A phenylalanine, set among leucines in a loop near the end of the chain, is the most distinctive residue of this site. The target is a phage integrase SAM-like domain-containing protein from Sphingobacteriaceae, and the binder is an antibody Fv. All structures and effects here come from computer prediction, and none has been confirmed by experiment.

Target sequence: MKTVNNTFGVIFYLRKYKATNDGKTPIYARITVNGSRIDLSIKRSIEPGNWNSNKGMAKGSREEIIKLNKYLDQLQPDSLLFRLE

Starting binder: VH: EVQLQESGPSLVKPSQTLSLTCSVTGDSITNRHWSWIRKFPGNKLEYMGYIQSSGKTYYHPSLKSRISITRDTSKNQYYLQLNSVTTEDTATYYCARGDLKYWGQGTSVTVSS VL: DIVLTQSPATLSVTPGDSVSLSCRASQSVQILLHWYQQKSHESPRLLIKYASALESGIPSRFSGSGSGTDFTLSINSVETEDFGMYFCQQSRQLPLTFGGGTKLEIK

Backbone model:
């Protein structure tokens, strides 16, 4: 039986090992496709205390947080064809 | 459903500016990257550049001196300008969403005297 | 720039045949390689993203494989609607580049 093999996922996470001097940590996207994986910087950083790792999104209601989460929504699986560098 | 449609002239004279419009429905142009691509005679595709959700642009280095991509968020449209065209700019021009999943129908542009 | 070389340039087949189309990158693109179909007078249609993920609405007779520099698009039992051009495209680095295409035509 042939399957339509669409094991495709995107999550966002902090790469805490790369924290910067201003106390922010870079956000990465992890793309998984049929058992393969690639990790890409989304060229954004956040204080770890403002990050919800279970949801893969920023937490809070400040304008900066809302804008960041809107940006993350734009990077949903079907929109991640570019390296953001 | 996301739809894109190119509009603009089909004939442009050498040394003039090519101006095209992409009208987008079903998605907001402030949410994503938006691209211009062209296909030359002989089926060669060239990625020309994009405009980001923020308004920031990227241009193919070979075009950087003559290309401009802009937008009007109130009209949900984005635009291509290509200055100082030559016959080498004859192509079918496509607008496409940044993930290159949704494309316009394409508009054929001939640069000729 | 990353050059994508597609082969063969033309592939002549009878409906019902199974075929494979090749795309080779001049340097590694990891899995950031995508496949498009373009029929006459139409815009490109995304078939496969990230080397092997079938796009929604694309028939299961299409499949993709490969990583790094060597990629294959396979069509199991070609149908008459499948004739046209096929392009690979990389998104590993800017500028985004396309292969030169393979024309799939009826024998």
């Amino acid at each position: 039986m042939k399957t339509v093999n669409n094991t495709f996922g995107v999550i966002f996470y902090l790469r805490k090992y790369k924290a910067t001097n201003d106390g922010k940590t870079p956000i990465y996207a992890r793309i998984t496709v049929n058992g393969s994986r690639i990790d890409l910087s989304i060229k954004r950083s956040i204080e770890p205390g403002n990050w919800n790792s279970n949801k893969g999104m920023a937490k809070g209601s400040r304008e900066e947080i809302i804008k960041l989460n809107k940006y993350l929504d734009q990077l949903q699986p079907d929109s991640l064809l570019f390296r953001l560098e | 459903e996301v739809q894109l449609q190119e509009s603009g002239p089909s004939l442009v004279k050498p040394s003039q500016t090519l101006s095209l419009t992409c009208s987008v429905t079903g998605d907001s142009i402030t949410n994503r990257h938006w691209s211009w691509i062209r296909k030359f005679p002989g089926n060669k595709l060239e990625y020309m550049g994009y405009i980001q959700s923020s308004g920031k642009t990227y241009y193919h280095p070979s075009l950087k001196s003559r290309i401009s991509i802009t937008r009007d968020t109130s009209k949900n449209q984005y635009y291509l300008q290509l200055n100082s065209v030559t016959t080498e700019d004859t192509a079918t021009y496509y607008c496409a969403r940044g993930d290159l999943k949704y494309w316009g129908q394409g508009t054929s542009v001939t640069v000729s005297s | 720039d990353i050059v994508l070389t597609q082969s063969p340039a033309t592939l002549s087949v009878t409906p019902g045949d199974s075929v494979s189309l090749s795309c080779r990158a001049s340097q590694s693109v990891q899995i950031l390689l995508h496949w498009y179909q373009q029929k006459s007078h139409e815009s490109p249609r995304l078939l496969i993203k990230y080397a092997s993920a079938l796009e929604s609405g694309i028939p299961s007779r299409f499949s993709g494989s490969g990583s790094g520099t060597d990629f294959t698009l396979s069509i199991n039992s070609v149908e008459t609607e499948d004739f046209g051009m096929y392009f690979c495209q990389q998104s590993r680095q800017l500028p985004l580049t396309f292969g030169g295409g393979t024309k799939l035509e009826i024998k």

Numbering is sequential along each chain, without an antibody numbering scheme. Residues with no chain label, such as that phenylalanine, F82, belong to the target. The parent sequence is the best design so far.

Q: What follows from heavy-chain G to Y at position 98 and D to N at 99, with light-chain L to F at 96?

A: The glycine grazes F82, the aspartate lies against D78 and L81, and the leucine rests on F82. The modelled interface improves, and this variant becomes the parent sequence. In a shifted pose, heavy-chain Y98 packs on F82 and L84 and hydrogen-bonds to the F82 backbone. Heavy-chain N99 bonds to D78 and the L80 backbone, while light-chain F96 meets F82 and R83. Added aromatic surface and relief of charge repulsion may both help.

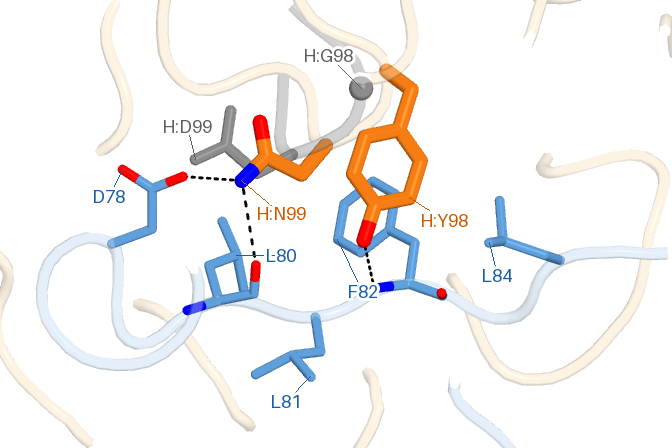
Heavy-chain G98Y and D99N near D78, L80 and F82, with old side chains gray, new ones orange and target residues blue. Dashes in these pictures mark polar contacts in a single prediction; the description keeps to bonds found in a majority of the models.

Q: How does heavy-chain N to G at position 99 fare with light-chain L to I at 94 and F to L at 96?

A: The asparagine bonds to D78 and L80, the leucine touches E85, and the phenylalanine contacts F82 and R83. The predicted effect is about neutral, so the parent sequence stays. Glycine loses the hydrogen bonds, isoleucine still touches E85, and leucine keeps F82. The lost contacts seem dispensable, unless the edits offset one another.

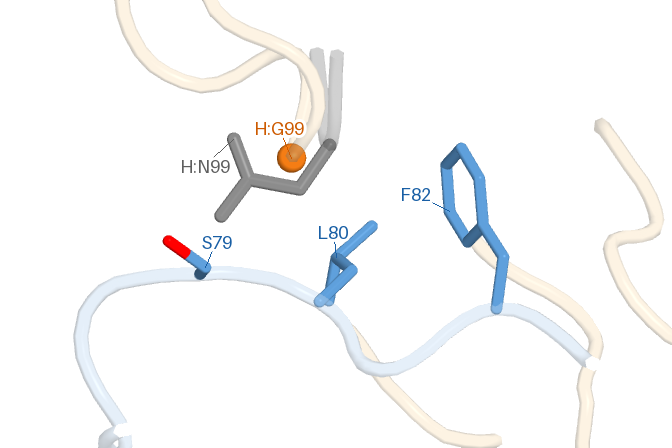
Heavy-chain N99G near S79, L80 and F82.

Q: What about heavy-chain H to F at position 33, with light-chain Q to E at 30 and A to L at 53?

A: The histidine bonds to Y71 and packs on it and L84, the glutamine touches I38, and the alanine only brushes V33. The modelled interaction gets much stronger, and all three edits carry forward. Heavy-chain F33 lies against Y71, Q74, L75 and L84, light-chain L53 reaches F8, and light-chain E30 stays on I38. Fuller coverage of two nonpolar patches is a plausible cause, though no edit is tested alone.

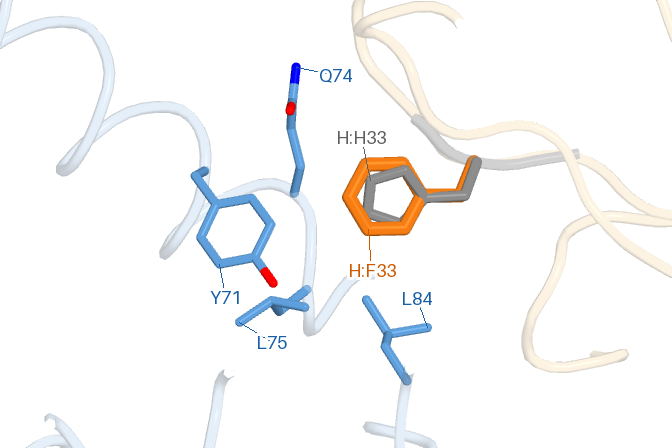
Heavy-chain H33F among Y71, Q74, L75 and L84.

Q: What does heavy-chain Y to G at position 98 do?

A: The tyrosine now packs on L75, P77, F82 and L84 and bonds to the backbones of L75 and F82. The modelled interface deteriorates sharply. Glycine hardly reaches F82, and neighbouring contacts with D73, Q74 and P77 vanish. This single edit suggests that the tyrosine anchors the helix and the following loop together.

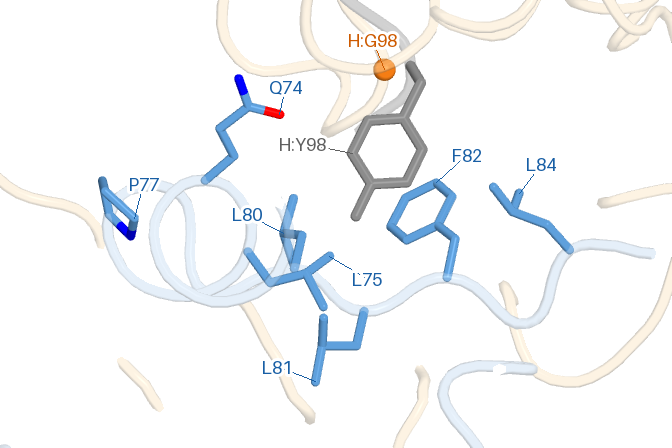
Heavy-chain Y98G near L75, P77, F82 and L84.

Q: And light-chain Y to W at position 50?

A: The tyrosine, in CDR-L2, covers F8, I31, V33 and L80 and bonds to the L81 backbone. The predicted effect is strongly negative. Tryptophan keeps that packing and adds L81, but loses the hydrogen bond, and several heavy-chain contacts go too. The site probably favors tyrosine's hydroxyl and smaller ring.

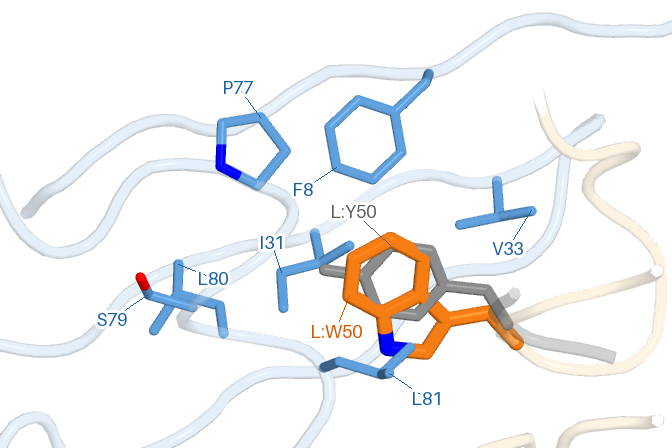
Light-chain Y50W beside F8, I31, V33, L80 and L81.

Q: What comes of heavy-chain F to S at position 33 and S to R at 53, plus light-chain L to N at 32?

A: The phenylalanine spans Y71, Q74, L75 and L84, the serine bonds to Q74, and the leucine touches I38 and L40. The modelled interaction gets much weaker. No reliable pose emerges, so the new contacts are unknown. Making two nonpolar contact residues polar may contribute.

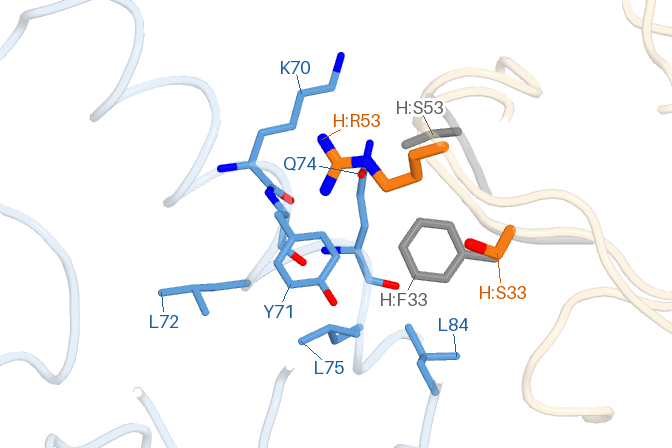
Heavy-chain F33S and S53R, laid onto the parent's pose near Y71, Q74 and L75.

Q: How does heavy-chain Y to V at position 58 play out?

A: This CDR-H2 tyrosine rests against E85, the target's last residue. The modelled interface deteriorates. Valine makes no consistent contact, presumably because it is too short to reach.

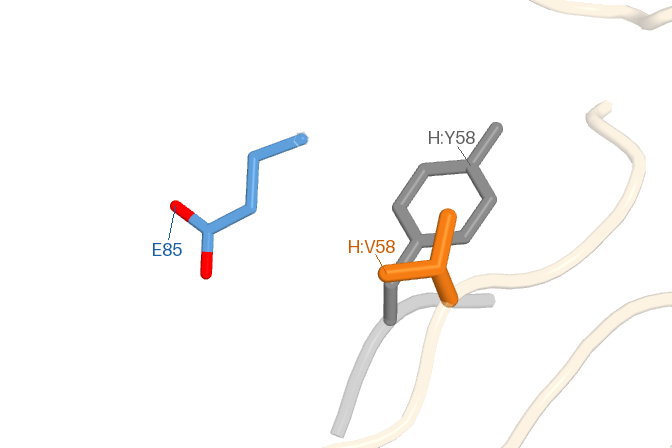
Heavy-chain Y58V near E85.

Q: What happens with light-chain I to F at position 31?

A: The isoleucine, in CDR-L1, sits on the strand residues V33, S36 and I38. The predicted effect is positive, and the variant becomes the parent sequence. Phenylalanine keeps those partners and adds the target's I31 and R37. Its flat ring likely covers the strands more fully.

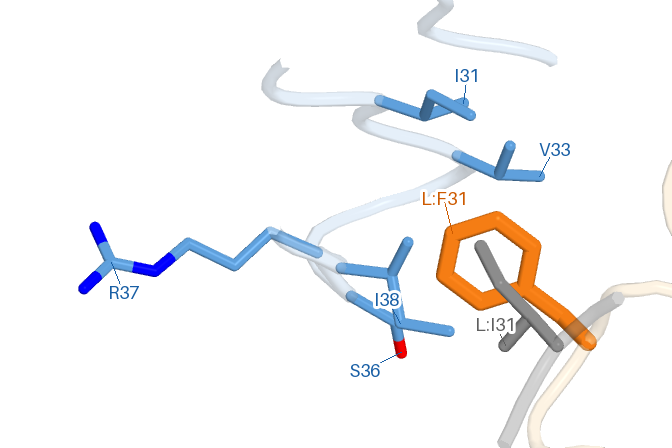
Light-chain I31F against the target's I31, V33, S36, R37 and I38.

Q: What if heavy-chain Q to H at position 52 joins light-chain F to V at 31 and K to R at 49?

A: The glutamine skims R44, Y71 and L84, the phenylalanine covers the strands, and the framework lysine touches L80 and bonds to the D78 backbone. The modelled interaction gets far weaker, and the pose is too uncertain to read. Lost strand coverage is one possible cause among the three edits.

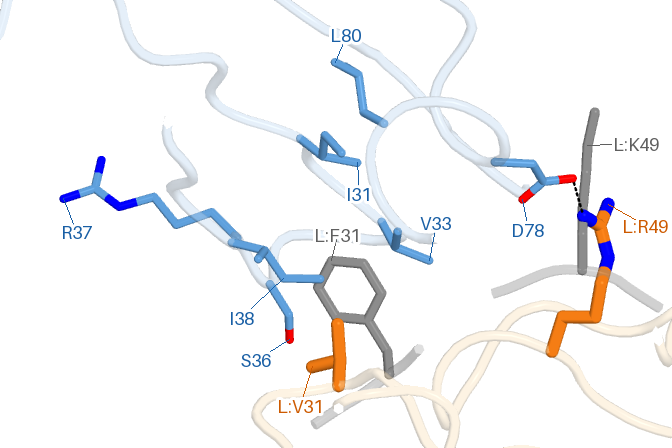
Light-chain F31V and K49R with V33, I38, D78 and L80.

Q: What about heavy-chain R to Y at position 32, with light-chain S to W at 91 and L to Y at 94?

A: The arginine lies on P77, the serine on F82, and the leucine on L84 and E85. The predicted effect is heavily negative, with no dependable pose. The larger CDR-L3 side chains might crowd the target's loop, but no contacts are available to confirm this.

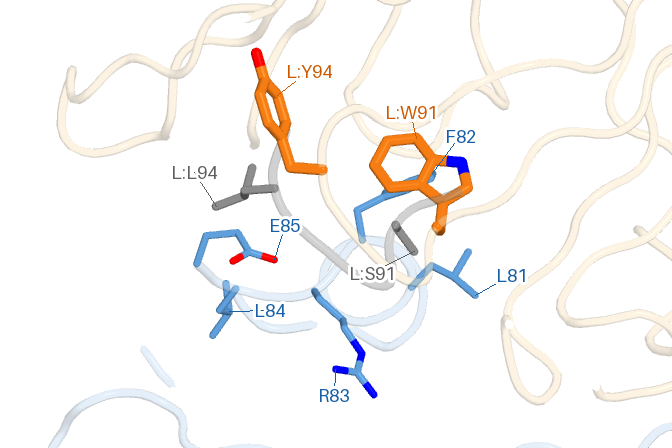
Light-chain S91W and L94Y near F82, L84 and E85.

Q: How do heavy-chain F to P at position 33, R to Y at 97 and Y to M at 98 fare?

A: The two rings share L75 and L84, while the arginine packs on P77 and forms a salt bridge with D78. The modelled interface deteriorates greatly. The pose moves, proline and the new tyrosine make no lasting contact, and methionine only grazes F82. Losing both rings and the charge pair together probably unseats the heavy chain.

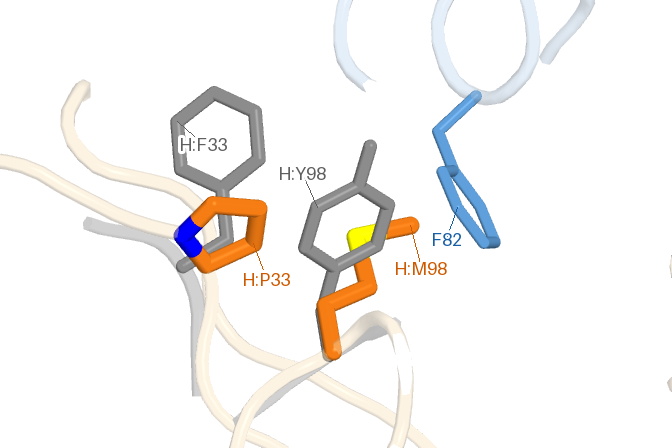
Heavy-chain Y98M and F33P, shown with F82.

Q: What follows from heavy-chain S to G at position 53?

A: The serine hydrogen-bonds to Q74 on the helix. The modelled interaction gets much weaker. Glycine scarcely touches Q74, and other heavy-chain contacts with Y71, P77 and E85 disappear. The missing hydroxyl, or a more flexible CDR-H2, could explain this.

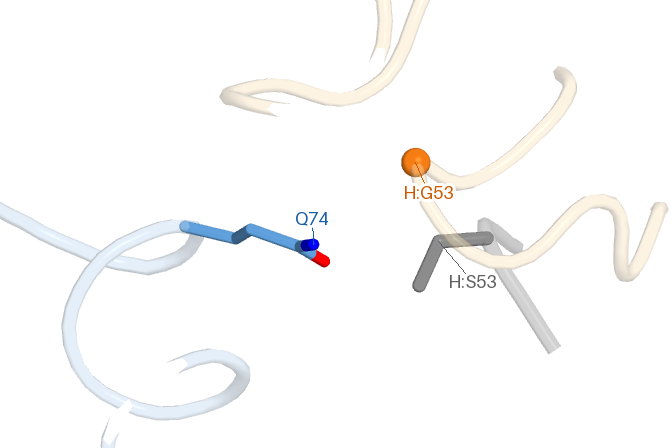
Heavy-chain S53G beside Q74.

Q: And heavy-chain L to I at position 100, with light-chain F to W at 31 and L to K at 94?

A: The heavy-chain leucine touches F82, the phenylalanine covers the strands, and the light-chain leucine meets L84 and E85. The predicted effect is strongly negative. In an altered pose, isoleucine loses F82, tryptophan trades the target's I31 for L81, and lysine only brushes the loop. Poorer shape matching seems likely, though no single edit can be blamed.

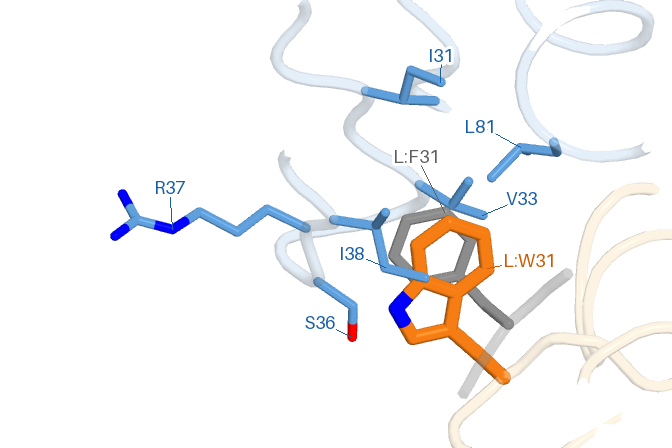
Light-chain F31W near V33, S36, R37, I38 and L81.

Q: What comes of heavy-chain F to V at position 33, Y to H at 58 and Y to F at 98?

A: These rings contact the helix, E85 and the F82 loop, respectively. The modelled interface deteriorates severely, and no trustworthy pose remains. Phenylalanine lacks the hydroxyl for hydrogen bonding at position 98, but the accompanying edits obscure how much that matters.

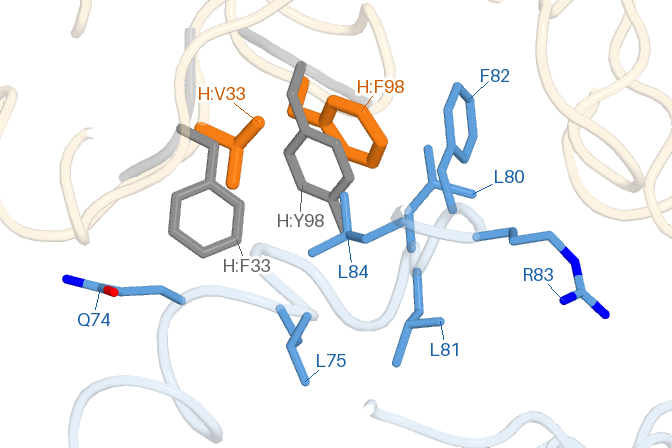
Heavy-chain Y98F and F33V, laid onto the parent's pose near L75, F82 and L84.

Q: What about heavy-chain T to R at position 30 and Y to N at 98, with light-chain L to R at 54?

A: The threonine's backbone bonds to Q74, the tyrosine bridges L75 and F82, and the leucine has no regular partner. The modelled interaction gets far weaker. Heavy-chain R30 just reaches K70, heavy-chain N98 skims D78 and L80, and light-chain R54 finds no steady contact. Losing the tyrosine probably contributes, as its earlier replacement by glycine suggests.

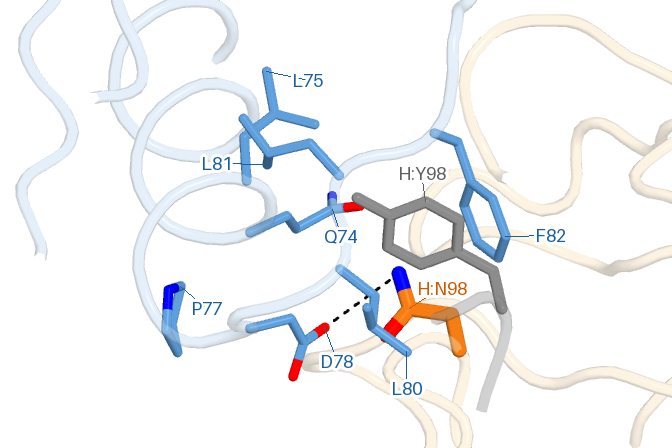
Heavy-chain Y98N near L75, D78, L80 and F82.

Q: Which design comes out best?

A: It is the variant that introduced light-chain F31. It also carries heavy-chain F33, Y98 and N99 and light-chain E30, L53 and F96. Its modelled interaction is far stronger than the starting design's, and its interface is predicted with confidence.

Final binder: VH: EVQLQESGPSLVKPSQTLSLTCSVTGDSITNRFWSWIRKFPGNKLEYMGYIQSSGKTYYHPSLKSRISITRDTSKNQYYLQLNSVTTEDTATYYCARYNLKYWGQGTSVTVSS VL: DIVLTQSPATLSVTPGDSVSLSCRASQSVEFLLHWYQQKSHESPRLLIKYASLLESGIPSRFSGSGSGTDFTLSINSVETEDFGMYFCQQSRQLPFTFGGGTKLEIK

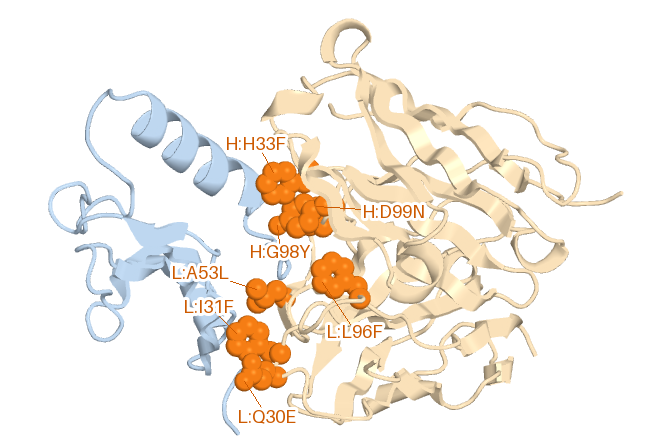
The final complex, with the target pale blue, the binder pale orange and side chains that differ from the start as orange spheres.

Q: What does this target want from a binder?

A: The predictions favor aromatic rings on its nonpolar patches, backed by hydrogen bonds. Single edits support tyrosine at heavy-chain 98 between L75 and F82, tyrosine at light-chain 50 by F8 and L80, and phenylalanine at light-chain 31 over V33 and I38. They also support serine at heavy-chain 53 for Q74 and tyrosine at heavy-chain 58 for E85. Combined edits point less firmly to phenylalanine at heavy-chain 33, leucine at light-chain 53, and an uncharged heavy-chain 99 near D78.

The predictions disfavor shrinking the main contact residues or removing their hydrogen bonds. Bulk alone is no answer either, since every variant that introduces a tryptophan has a much weaker modelled interaction.